The target is the ASH domain-containing protein annotated as abnormal spindle-like microcephaly-associated, or one domain of it. Its binding site is a face of beta strands, made mostly of small and polar side chains with one phenylalanine, bordered by loops.

Target sequence: MSTTVTQNPVINQQGSAAIDSGQFATWNTANGSQSTLTITNSSRANTLSFTIAGVPGGVNCYDNGVAKPANGLFNVPPNSPSYSVVCNGDFLGAQVTISNITNVQNDATAEIQAQTTQG

The starting design is a 79-residue minibinder that meets this face with two helices: SAEMRWRQKQMVDFVISYFGARKEGGDISKDEFMKMYDKRFDDPAQRALAEAGVDRFNAGESSDDIVADMRAELERMNQ

A model of the two together, with the target as the first chain:
């Protein structure tokens, strides 16, 4: 059993972070016309559940081409080396919160890479 | 302070994540969420707001109304 205080990672503009169940990452977004979150779920057993909060109006995030509602839930299946969430629109430098709310304590780490293309 | 406002935004966004999960059929309970919350946040007044927000959502109140009320109370605390 771990008693370590867990730090919340920060992604500045573009980069990567790992977040465990009950952890969130702060993403200080870049300006650009499209951003992509790429999630790796290496668990053989657990689906990861995560949300994206703080997305500004005019930005729409898509799960494999299907639009998600604001603050919607993304479920990443086990053994997913590259699950993509594409967000169209300019985040305008907003701070976005990516939360891992998977309801299991172990083997539930989301490895996240955030990228923004052209503006 | 800028640091306090940043932590307040993080708290509101984390509570919003609970609302999002519940709206889309997630099975996370209030108790499970508050355990996650307590690992990340330690201000008692903010916790009372977060827990009340979760309770209001579970009672059927609009998440938009809950979030607006939480933000207003946090702003009052900053004064």
């Amino acid at each position: 059993m771990s008693t370590t205080v867990t730090q919340n990672p920060v992604i500045n503009q573009q980069g990567s972070a790992a977040i465990d169940s009950g952890q969130f990452a702060t993403w200080n977004t870049a300006n650009g016309s499209q951003s992509t979150l790429t999630i790796t779920n290496s668990s053989r057993a657990n689906t990861l559940s995560f949300t994206i909060a703080g997305v500004p109006g005019g930005v729409n995030c898509y799960d494999n081409g299907v639009a998600k509602p604001a603050n919607g839930l993304f479920n990443v299946p086990p053994n997913s080396p590259s699950y993509s969430v594409v967000c169209n629109g300019d985040f305008l430098g907003a701070q976005v919160t990516i939360s891992n709310i998977t309801n299991v304590q172990n083997d539930a780490t989301a490895e996240i890479q955030a990228q923004t293309t052209q503006g | 302070s800028a640091e306090m406002r940043w932590r307040q935004k993080q708290m509101v966004d984390f509570v919003i994540s609970y609302f999002g999960a519940r709206k889309e059929g997630g099975d996370i309970s209030k108790d499970e969420f508050m355990k996650m919350y307590d690992k990340r946040f330690d201000d008692p007044a903010q916790r009372a707001l977060a827990e009340a927000g979760v309770d209001r959502f579970n009672a059927g109140e609009s998440s938009d109304d809950i979030v607006a009320d939480m933000r207003a109370e946090l702003e009052r605390m900053n004064q």

All structures here are computed, and every binding outcome is a prediction from the modelled interface, with nothing measured. Each variant puts one mutation into the best design so far, and only improvements are carried forward.

For binding to the target, tyrosine in place of Gly26 is predicted to be highly beneficial. The glycine, in a binder loop, has no steady target contact. Tyrosine lies against target Ser49, Leu73 and Ile101 and hydrogen bonds to the backbone of Ile101 and Asn103. It likely suits this spot by both covering nonpolar surface and pairing with exposed backbone. The mutation is kept.

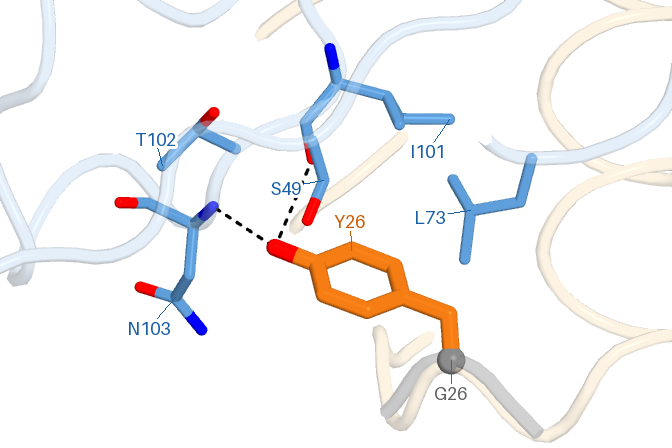
Tyrosine in place of Gly26 near target Ser49, Leu73, Ile101 and Asn103, with the old residue gray, the new one orange and target residues blue. Only one of the repeated predictions is pictured each time, with dashes for its possible hydrogen bonds; a bond that most other predictions lack is treated as absent in the text.

Valine in place of Asp13 sends predicted affinity sharply down. On the first helix, the aspartate rests against target Ala53 and Thr97 and hydrogen bonds to the threonine. Valine's side chain cannot make that bond, which may matter, but the variant has no reliable modelled pose to inspect.

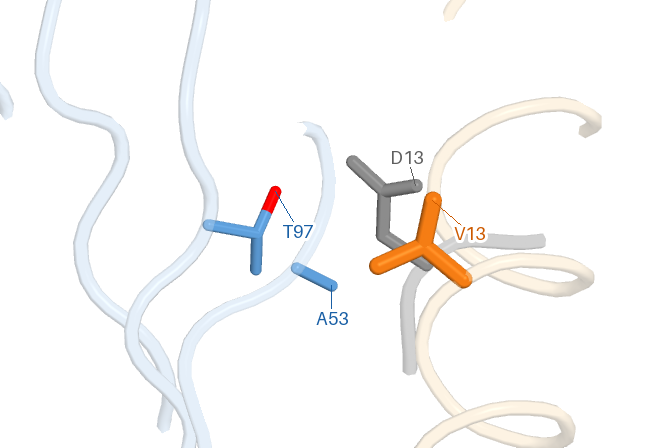
Valine in place of Asp13, with target Ala53 and Thr97.

In the modelling, aspartate in place of Glu24 appears to compromise binding severely. This first-helix glutamate forms a salt bridge with target Lys68, contacts Pro69, Gly72 and Leu73, and hydrogen bonds to the Leu73 backbone. Aspartate keeps both polar links but loses Pro69 and Gly72, while binder Met36 leaves target Val104. Side-chain length seems to count alongside charge.

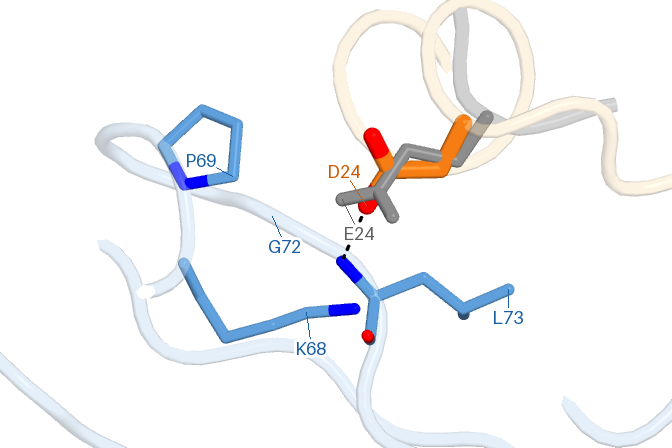
Aspartate in place of Glu24, with target Lys68, Pro69, Gly72 and Leu73.

Arginine in place of Glu24 is expected to impair binding greatly. The variant cannot be placed on the target with confidence, so repulsion from target Lys68, the glutamate's salt-bridge partner, is only a plausible explanation.

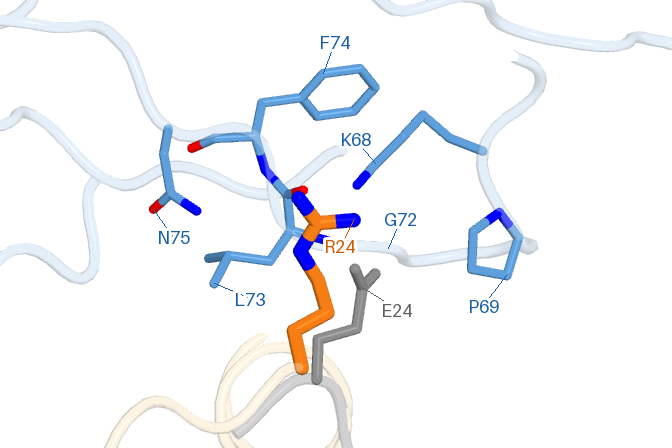
Arginine in place of Glu24, laid onto the earlier design's pose, with target Lys68, Pro69, Gly72 and Leu73.

Judged against the best design so far, asparagine in place of Gly20 confers much weaker predicted binding. The glycine, on the first helix, just grazes target Asn71. There may be little room for a side chain here, though the variant's pose is too uncertain to show it.

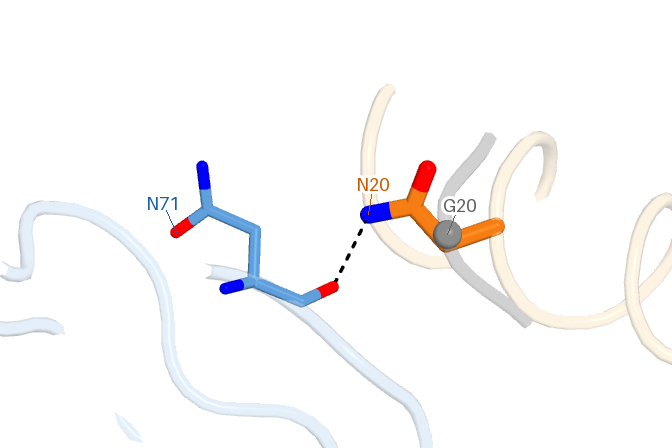
Asparagine in place of Gly20, with target Asn71.

Introducing serine in place of Glu24 greatly decreases computed affinity. Serine still touches target Leu73 but gives up the Lys68 salt bridge, the backbone hydrogen bond and the contacts with Pro69 and Gly72. It presumably lacks the reach and charge to hold this loop.

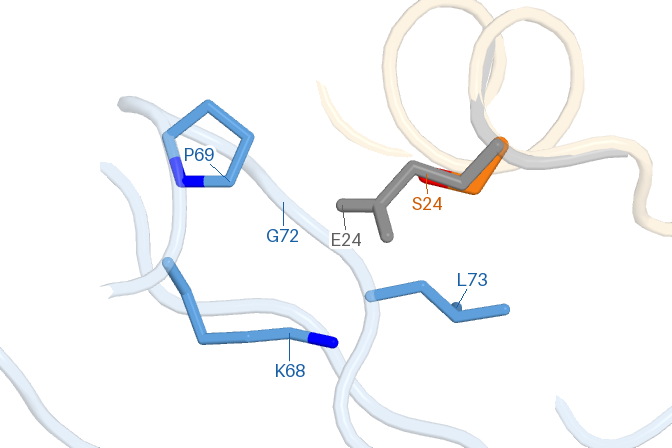
Serine in place of Glu24, with target Lys68, Pro69, Gly72 and Leu73.

For predicted binding, tyrosine in place of Ile28 is very harmful. The loop isoleucine only brushes target Ile101, whereas tyrosine presses against Ile101 and Asn103. Binder Ser17 gains a hydrogen bond to target Thr51, and binder Met36 loses target Val104. These contacts do not explain so large a drop.

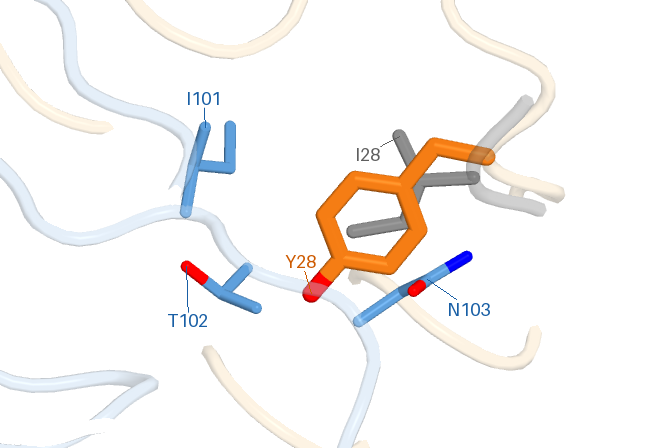
Tyrosine in place of Ile28, with target Ile101, Thr102 and Asn103.

Leucine in place of Trp6 moves predicted affinity up. Early in the first helix, tryptophan makes only glancing contact with target Val10, Thr26 and Gln95. Leucine merely skims Gln95, and binder Met36 loses target Val104. The large ring seems dispensable, although the contacts leave the gain unexplained. Leu6 is carried forward with Tyr26.

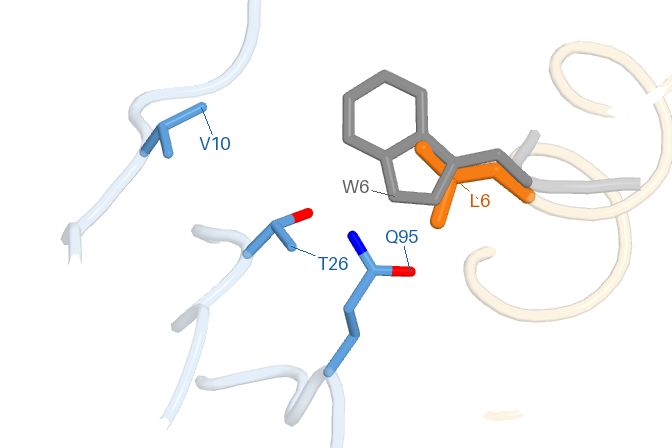
Leucine in place of Trp6, with target Val10, Thr26 and Gln95.

By the computation, leucine in place of Phe14 appears to weaken binding greatly. The first-helix phenylalanine sits against target Phe24 and Ser99, while leucine scarcely reaches Ser99. Binder Ala21 also loses target Ile101. These losses may outweigh a new hydrogen bond from binder Ser17 to target Thr51 and the return of binder Met36 to target Val104.

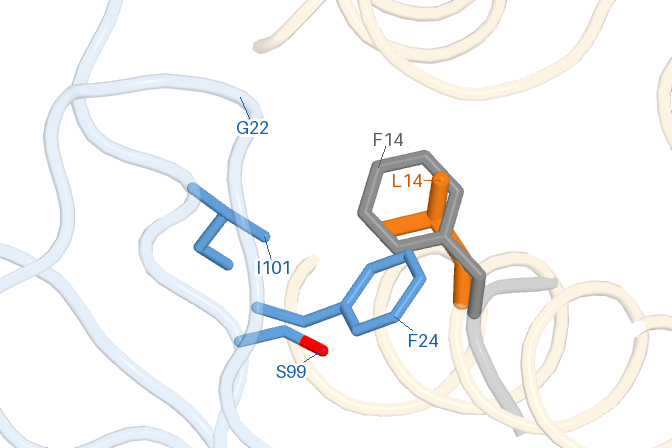
Leucine in place of Phe14, with target Gly22, Phe24, Ser99 and Ile101.

Lysine in place of Gln10 is expected to impair binding severely. Both side chains reach from the first helix to target Phe24, but glutamine hydrogen bonds to target Thr26, where lysine only makes contact. A neutral amide probably suits this uncharged patch better. Binder Met36 again regains target Val104, and binder Ala21 loses target Ile101.

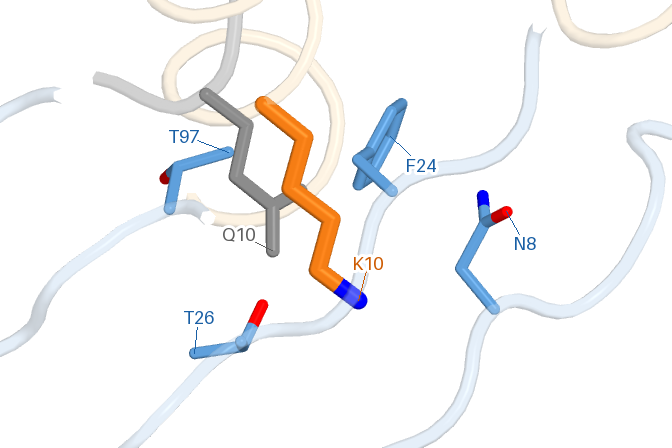
Lysine in place of Gln10, with target Phe24 and Thr26.

Compared with the best design so far, asparagine in place of Arg40 confers improved predicted binding. On the second helix, arginine lies along target Thr6, Gln23 and Phe24. Asparagine keeps Phe24 and hydrogen bonds to target Asn8 and the Gly22 backbone, suggesting that a short amide fits these polar groups well. Binder Arg7 also gains a bond to target Asn8, while binder Ala21 loses target Ile101. Asn40 is kept.

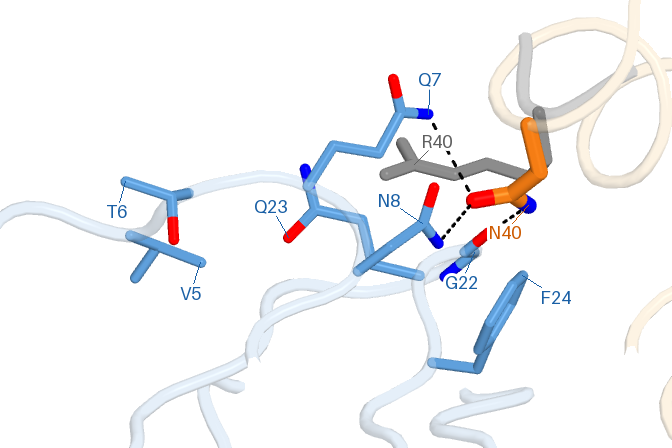
Asparagine in place of Arg40, with target Thr6, Asn8, Gly22, Gln23 and Phe24.

Introducing aspartate in place of Glu32 leaves computed affinity about the same. The second-helix glutamate hydrogen bonds to the backbone of target Val104, while the shorter aspartate only grazes target Asn103. That bond apparently contributes little, and Glu32 stays.

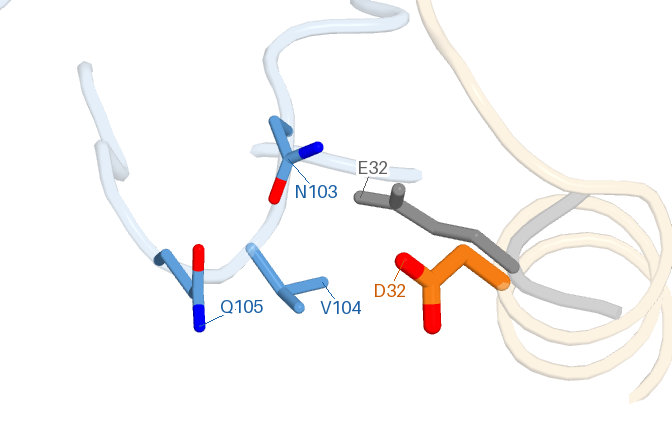
Aspartate in place of Glu32, with target Asn103, Val104 and Gln105.

For binding to the target, valine in place of Phe14 is predicted to be inconsequential. Valine retains target Phe24 but loses Ser99. New contacts may compensate: binder Ser17 bonds to target Thr51, and binder Lys39 meets target Gly22 and bonds to the Ser21 backbone. Phe14 stays.

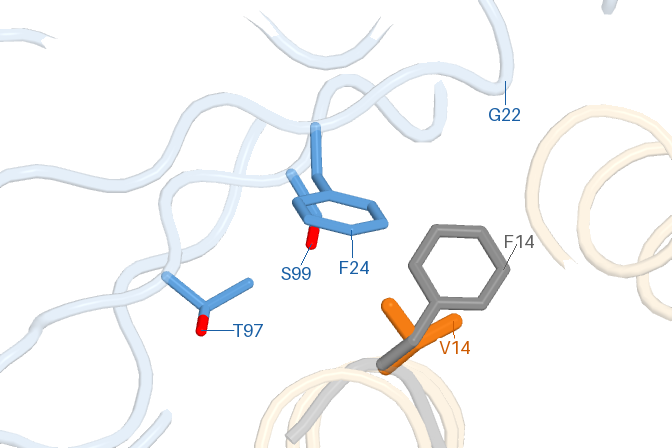
Valine in place of Phe14, with target Gly22, Phe24 and Ser99.

Proline in place of Asp13 brings predicted affinity down. Proline touches target Thr97 but loses the hydrogen bond to it and the Ala53 contact, and binder Lys9 loses its bond to the target Gln95 backbone. Like valine, proline offers the threonine no polar partner, and it may also distort the helix.

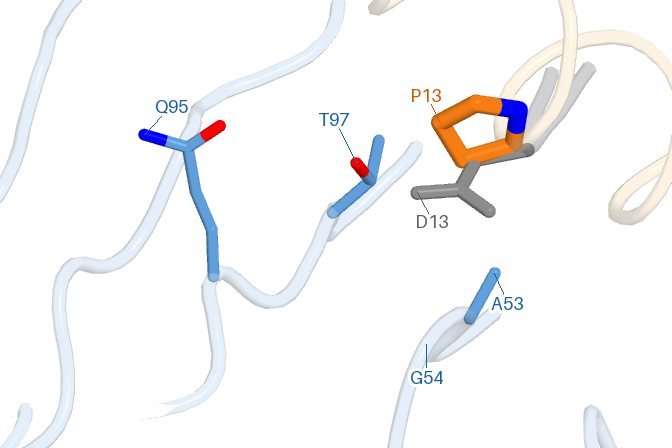
Proline in place of Asp13, with target Ala53, Gln95 and Thr97.

In the modelling, glutamate in place of Arg7 appears to be neutral. This first-helix position loses its hydrogen bond to target Asn8 and all steady target contact. Meanwhile binder Phe14 reaches target Gly22, and binder Ile28 and Phe33 reach target Ile101. The lost bond may be minor or offset by these gains.

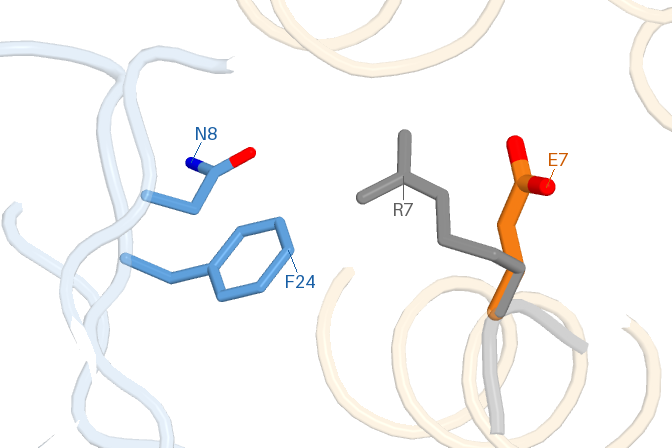
Glutamate in place of Arg7, with target Asn8 and Phe24.

Tyrosine in place of Ser17 is expected to impair binding greatly. The small serine sits against target Thr51, where the first helix crosses the strands. A bulky ring probably does not fit, but there is no dependable pose to confirm a clash.

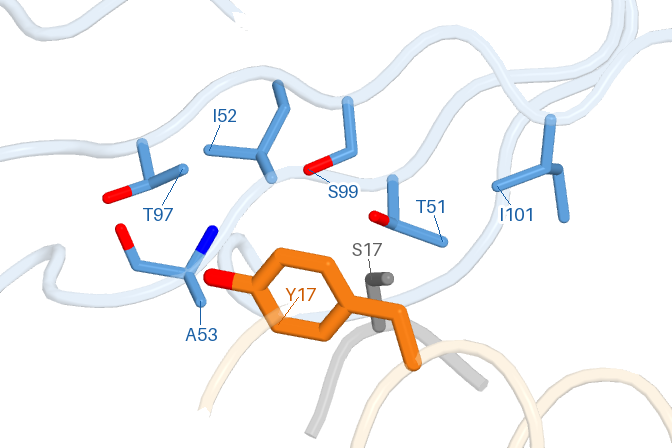
Tyrosine in place of Ser17, with target Thr51, Ala53, Thr97 and Ser99.

Judged against the best design so far, leucine in place of Glu24 confers diminished predicted binding. Leucine keeps contact with target Gly72 and Leu73 but loses Pro69, the Lys68 salt bridge and the backbone bond. Nonpolar contact seems an incomplete substitute, even with binder Ser17 now bonding to target Thr51.

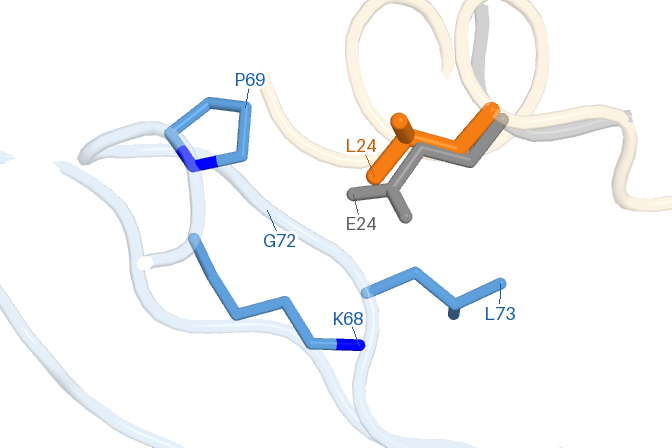
Leucine in place of Glu24, with target Lys68, Pro69, Gly72 and Leu73.

Introducing leucine in place of Phe41 leaves computed affinity essentially unchanged. Either loop residue leans on target Phe24, so an aromatic ring seems unnecessary. Binder Ser17 adds hydrogen bonds to target Thr51 and Ser99, and binder Ile28 meets target Ile101, without net benefit.

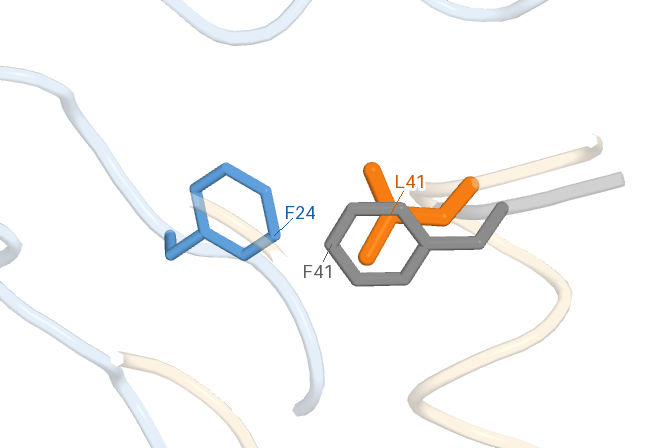
Leucine in place of Phe41, with target Phe24.

For predicted binding, glutamine in place of Phe14 is of little consequence. Glutamine stays against target Phe24 and hydrogen bonds to Ser99, while binder Ser17 and Lys39 bond to target Thr51 and the Ser21 backbone, respectively. Keeping Phe24 may be what separates glutamine and valine from leucine, although leucine's result comes from a binder without Asn40.

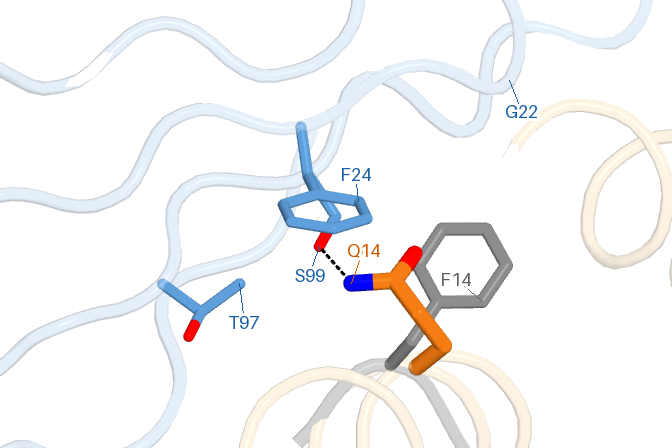
Glutamine in place of Phe14, with target Gly22, Phe24 and Ser99.

The best design overall has tyrosine in place of Gly26, leucine in place of Trp6 and asparagine in place of Arg40. Its interface is modelled with confidence, and it is predicted to bind far better than the start.

Final sequence: SAEMRLRQKQMVDFVISYFGARKEGYDISKDEFMKMYDKNFDDPAQRALAEAGVDRFNAGESSDDIVADMRAELERMNQ

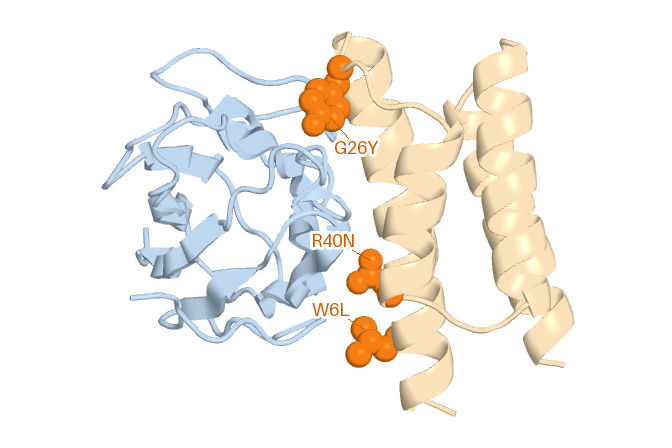
The whole final complex, with the target pale blue, the binder pale orange and side chains that differ from the start as orange spheres.

The predictions favor a binder that holds the target's loops with Tyr26, against target Leu73 and Ile101, and with Glu24, whose length and charge suit the loop bearing target Lys68. Across the strands they favor hydrogen-bonding partners for the threonines: binder Gln10 for target Thr26 and binder Asp13 for target Thr97. They prefer a short amide at binder position 40 and leucine over tryptophan at 6. Binder positions 14 and 41 accept the tested side chains that keep contact with target Phe24, and the hydrogen bonds from 7 and 32 appear optional.

The changes to avoid in the binder, by the same predictions, are added bulk at Ser17, Gly20 or Ile28, leucine at 14, lysine at 10, valine or proline at 13, and a shorter, uncharged or positive side chain at 24.